Sequence changes in a nanobody designed against NifZ

The target is nitrogen fixation protein NifZ from Gammaproteobacteria.

Target sequence: MNLEDLQPGDVVFAASHIYNDGGIPKVPEDKLLAEPGTRGVIVETGHLEEAPDRKVYLVRFEDTELNLGPPTGCWPEELKTAN

Starting nanobody sequence: QVQLVESGGGLVQAGGSLRLSCAASGLTSDYRAMAWFRRAPGKEREFVAAISGSGGSTYYADSVKGRFTISRDHAKNTVSLQMNSLRPEDTAVYYCAASRYGFRGLYLRAIIEFYWGQGTRVTVSA

All structures and mutation effects described here come from computational predictions, not measurements.

The first mutant changes glycine 105 to threonine and leucine 108 to valine in CDR3, the nanobody's third binding loop (numbering is sequential along each chain). The starting design has no reliable placement, so its contacts are unknown. The pair ranks higher and becomes the working design. Thr105 rests against target Ile24 and Pro25, while Val108 finds no lasting partner, suggesting that threonine contributes more.

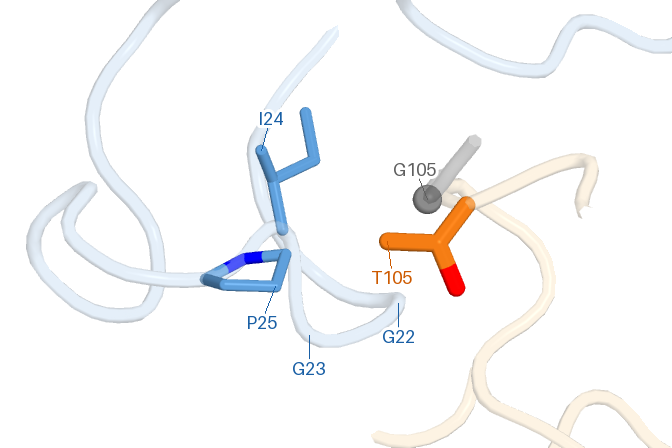
Glycine 105 to threonine near target Gly23, Ile24 and Pro25, with the old residue gray, the new orange and the target blue. These views use one predicted model apiece and draw its polar contacts as dashes; the description keeps to bonds found in a majority of the models.

Next comes leucine 106 to proline, replacing a CDR3 residue that touches target Tyr57, Leu58 and Gly73. Computed binding goes up, and the mutation is kept. Pro106 meets target Pro71, and binder Phe103 gains a backbone hydrogen bond to target Gly73. Proline restricts the backbone and may favor a suitable loop shape.

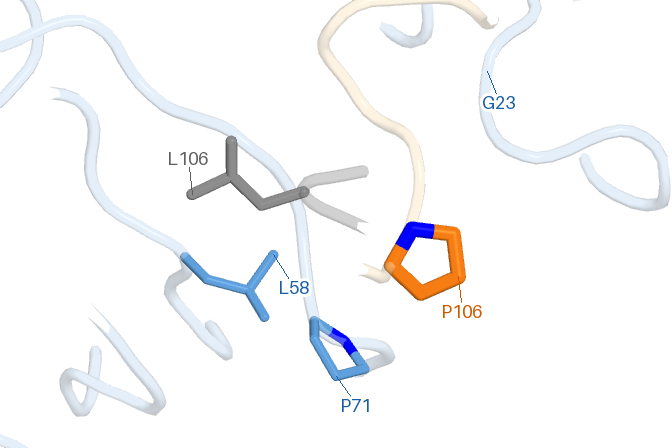
Leucine 106 to proline near target Leu58 and Pro71, with the old binder overlaid on the new pose.

One mutant combines serine 29 to proline in CDR1, serine 57 to asparagine in CDR2 and arginine 104 to phenylalanine in CDR3. Ser29 hydrogen-bonds to target Asp21 and Glu29, and Ser57 grazes target His17. Arg104 hydrogen-bonds to target Tyr19, Asp21, Thr72 and Gly73 and forms a salt bridge with target Glu78. The mutant ranks far lower, with no dependable pose. Phenylalanine cannot reproduce arginine's polar side-chain contacts, a plausible cause, though not isolated here.

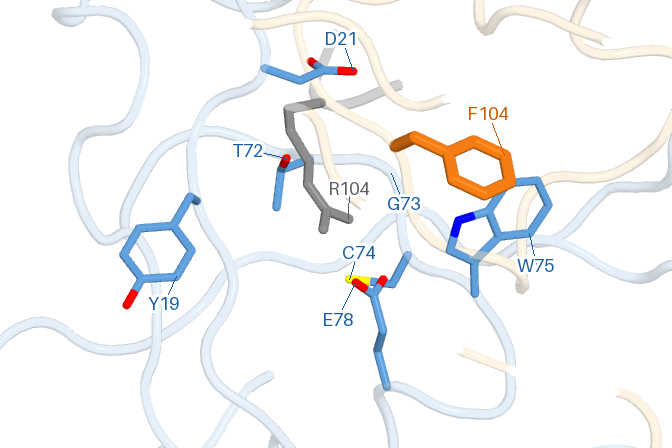
Arginine 104 to phenylalanine, overlaid on the earlier pose, near target Tyr19, Asp21 and Glu78.

Arginine 104 to phenylalanine is also tried with serine 54 to lysine in CDR2 and threonine 105 to leucine. Ser54 lightly touches target Asp30, and Thr105 now lies against target Gly23. Computed binding drops sharply. Placement is again uncertain, and the shared loss of Arg104 is the leading suspect.

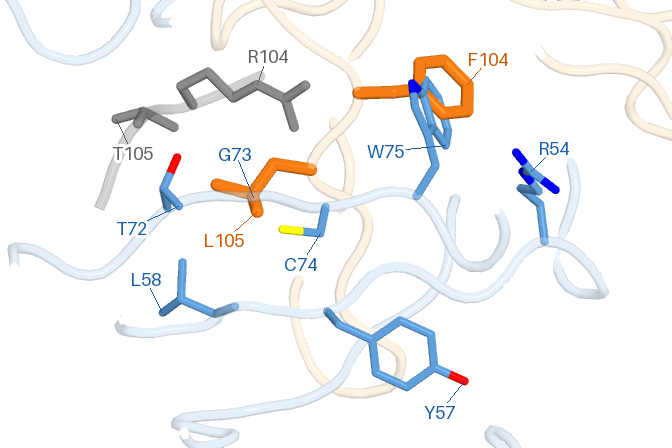
Arginine 104 to phenylalanine and threonine 105 to leucine, overlaid on the earlier pose, near target Leu58, Gly73 and Trp75.

In CDR1, arginine 32 to tyrosine replaces a residue that only brushes target Asp21. It is predicted to destabilize the complex greatly. Tyr32 makes no persistent contact, and binder Phe103 loses its bond to target Gly73. Arg32's slight contact hardly explains this, so it may support the loops indirectly.

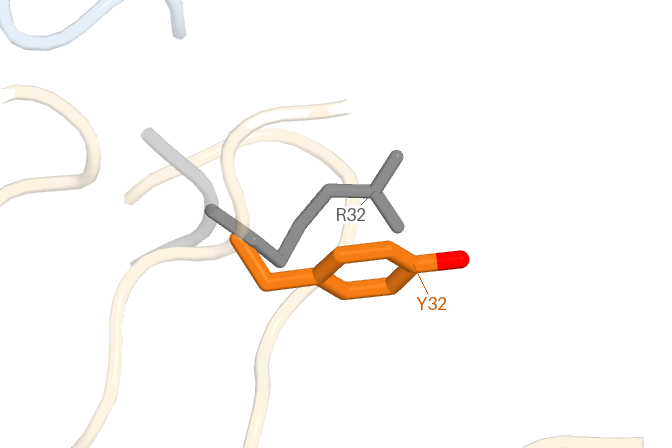
Arginine 32 to tyrosine, with the old binder overlaid on the new pose and no target residue close enough to draw.

Next door, tyrosine 31 to aspartate removes a ring lying against target Asp21, Glu29 and Asp30. This mutant comes out far behind in the prediction. Asp31 barely reaches target Asp21, probably because it is short and brings negative charge to an acidic patch.

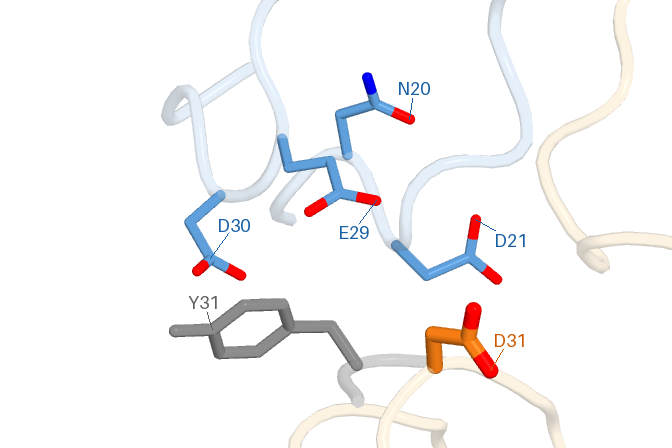
Tyrosine 31 to aspartate beside target Asp21, Glu29 and Asp30.

Tyrosine 31 to asparagine, serine 54 to arginine and arginine 104 to leucine together alter the residues facing that patch and the partner of target Glu78. The combination ranks far lower and cannot be placed reliably. Losing either the ring or the Arg104 network could be responsible.

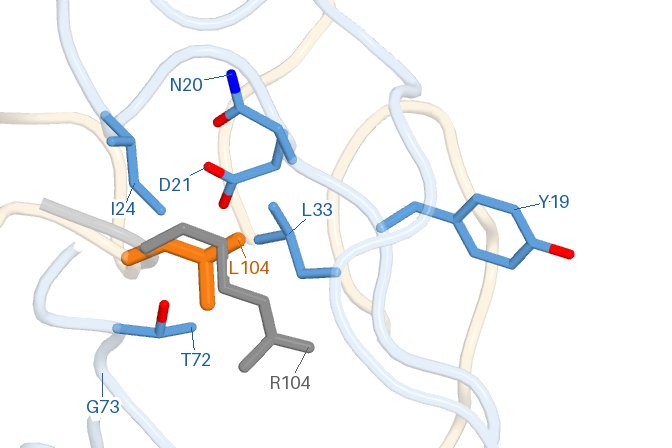
Arginine 104 to leucine among target Tyr19, Asp21, Ile24 and Gly73.

Threonine 105 to tyrosine enlarges the side chain beside target Gly23. Computed binding goes down. The pose shifts, Tyr105 only skims target Gly23, Leu58 and Gly73, and CDR1 loses contacts with the acidic patch. The ring seems too bulky for this spot.

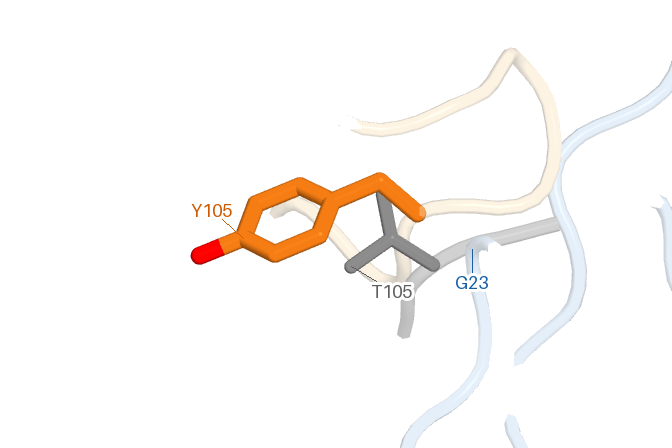
Threonine 105 to tyrosine beside target Gly23.

Threonine 105 to glycine instead removes the side chain facing target Gly23. It ranks lower, with Gly105 just brushing target Gly23 and Ile24. This supports a role for threonine in the first mutant and suggests that a compact side chain fits better than a large one or none.

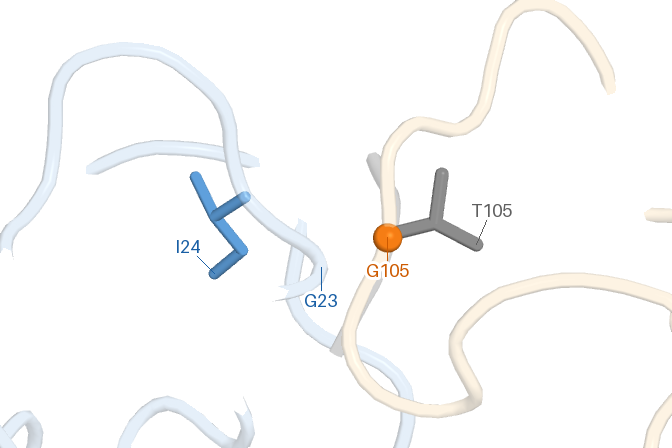
Threonine 105 to glycine beside target Gly23 and Ile24.

Tyrosine 31 to arginine, at the acidic patch, is paired with alanine 50 to glutamine, at a CDR2 position touching target Trp75. The prediction puts the pair far behind. Arg31 contacts target Glu29 and Gln50 hydrogen-bonds to target Trp75, but binder Ser29 and Phe103 lose hydrogen bonds. The new bond apparently cannot offset the losses.

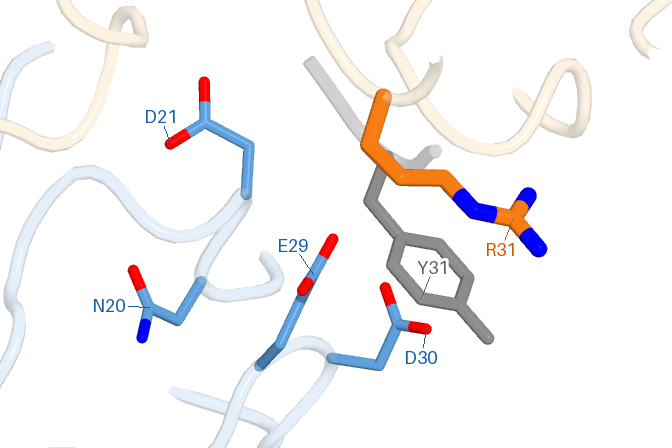
Tyrosine 31 to arginine near target Asp21, Glu29 and Asp30.

Another mutant joins tyrosine 31 to arginine with serine 52 to arginine, at a CDR2 position lacking a consistent partner. It ranks lower, although Arg31 and Arg52 form salt bridges with target Glu29 and Asp30, respectively. Surface salt bridges compete with water and may be worth less than tyrosine's broad packing.

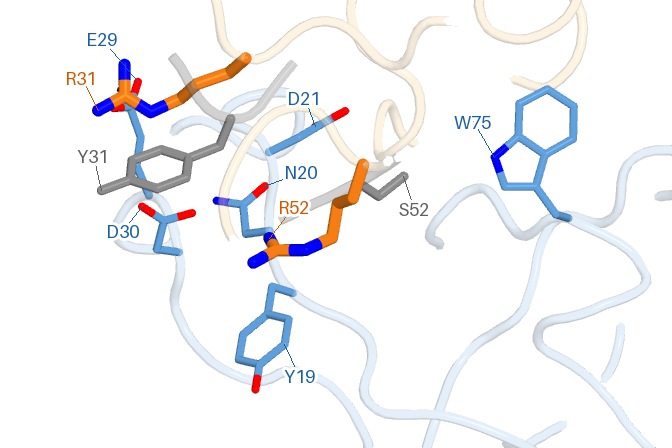
Tyrosine 31 to arginine and serine 52 to arginine near target Tyr19, Glu29 and Asp30.

Serine 52 to asparagine is then combined with valine 108 to leucine and glutamate 113 to serine in CDR3. Of the old residues, only Val108 has a steady contact, with target Glu44. The mutant is predicted to stabilize the complex greatly and becomes the working design. Asn52 hydrogen-bonds to target Trp75 and Glu78, the restored Leu108 spans target Glu44, Thr45 and Gly46, and Ser113 grazes target Glu49. Binder Ile112 also gains a backbone hydrogen bond to that glutamate. Longer reach at 52 and 108 and less charge repulsion at 113 could each help, but their shares cannot be separated.

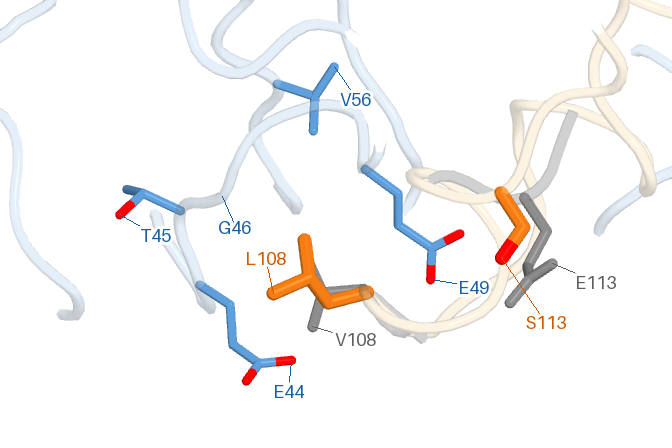
Valine 108 to leucine and glutamate 113 to serine near target Glu44, Thr45, Gly46 and Glu49.

Isoleucine 112 to alanine shortens a CDR3 side chain resting on target His47 and Glu49. Computed binding falls. Ala112 keeps the backbone bond to target Glu49 but loses the packing, so the larger side chain appears useful in itself.

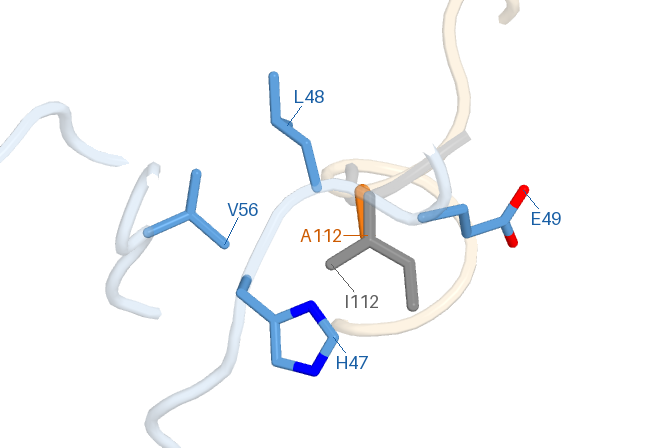
Isoleucine 112 to alanine beside target His47 and Glu49.

Proline 106 to glycine removes a ring now touching target Pro25 and Pro71. The ranking is essentially unchanged, and the working design keeps proline. Gly106 only skims target Leu58 and Pro71. Proline's earlier gain may therefore owe more to removing leucine than to stiffening the loop.

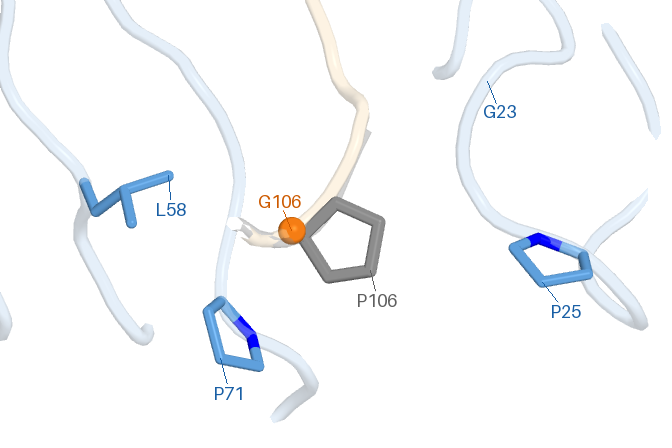
Proline 106 to glycine near target Pro25, Leu58 and Pro71.

Alanine 33 to phenylalanine in CDR1 accompanies leucine 108 to threonine and arginine 109 to histidine in CDR3. Ala33 grazes target Trp75, Leu108 covers target residues 44 to 46, and Arg109 has no regular partner. The mutant comes out far behind in the prediction. Phe33 presses on target Trp75, Thr108 leaves leucine's patch, which His109 only brushes, and binder Asn52 loses its bond to target Glu78. Crowding and lost packing may both contribute.

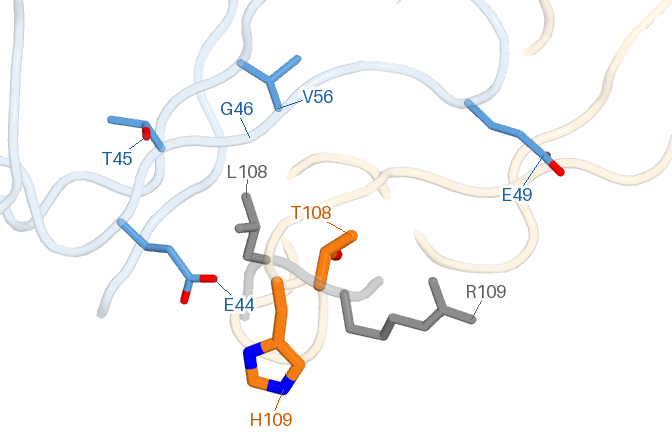
Leucine 108 to threonine and arginine 109 to histidine near target Glu44, Thr45 and Gly46.

Serine 99 to alanine and arginine 109 to glycine change CDR3 residues without stable target contacts. Computed binding goes down steeply. Neither replacement engages the target, and binder Trp116 loses contact with target Ala51. The contacts explain little here, though loop shape may matter.

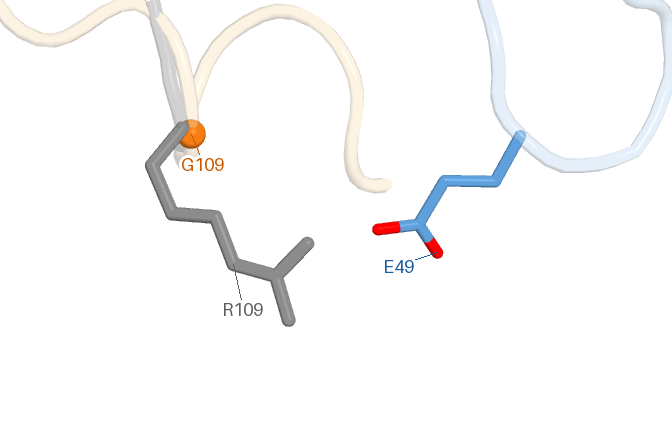
Arginine 109 to glycine near target Glu49.

Phenylalanine 103 to glycine and threonine 105 to glycine strip the side chains flanking binder Arg104. Phe103 lies across target Val56, Gly73, Cys74 and Trp75, while Thr105 now hydrogen-bonds to the backbone of target Gly23. The pair ranks far lower, with no trustworthy pose. Lost packing and added flexibility are likely causes, though Phe103 is never changed alone.

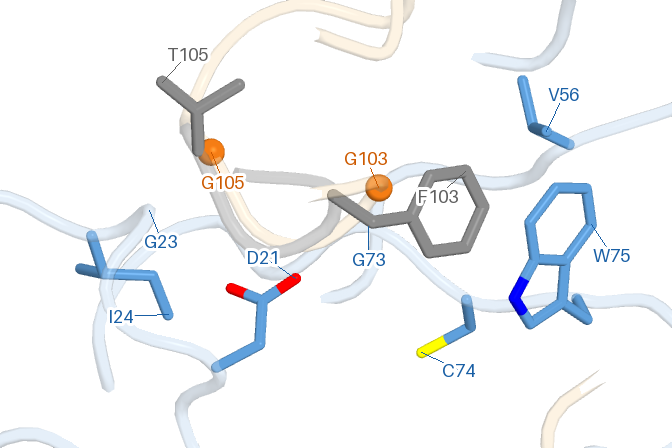
Phenylalanine 103 to glycine and threonine 105 to glycine near target Gly23, Val56 and Trp75.

The best design carries Asn52, Thr105, Pro106 and Ser113, with position 108 back at leucine. It ranks far above the start and has a confidently predicted interface.

Final sequence: QVQLVESGGGLVQAGGSLRLSCAASGLTSDYRAMAWFRRAPGKEREFVAAINGSGGSTYYADSVKGRFTISRDHAKNTVSLQMNSLRPEDTAVYYCAASRYGFRTPYLRAIISFYWGQGTRVTVSA

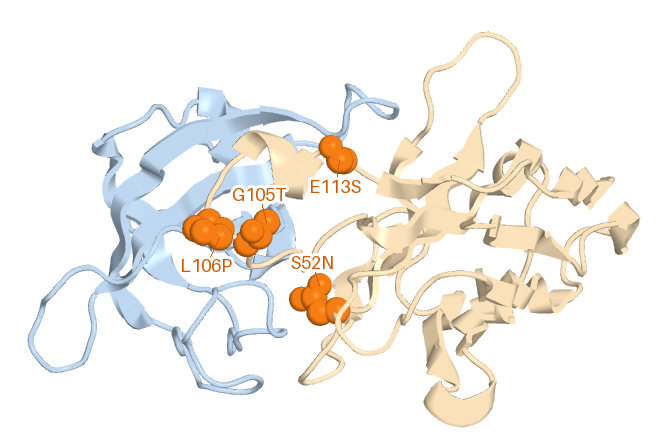
The whole final complex, with the target pale blue, the binder pale orange and side chains that differ from the start as orange spheres.

Against NifZ, the predictions favor an interface centered on the binder's CDR3: an aromatic ring at 103, arginine at 104 to reach the target's backbone and Glu78, compact threonine at 105, proline or glycine at 106, and sizable aliphatic side chains at 108 and 112. Neutral polar residues at 52 and 113 appear to suit the nearby target glutamates. Binder Tyr59, Ile111 and Phe114, and framework residues such as Phe37 and Trp116, extend the modelled interface but are untested.

The predictions disfavor tyrosine or glycine at 105, every tested mutant lacking Arg104, and the tested additions of positive charge at the target's acidic patch. They also favor keeping binder Tyr31 and Arg32, and not changing Ser99 and Arg109 together, even though none is among the final design's main contacts.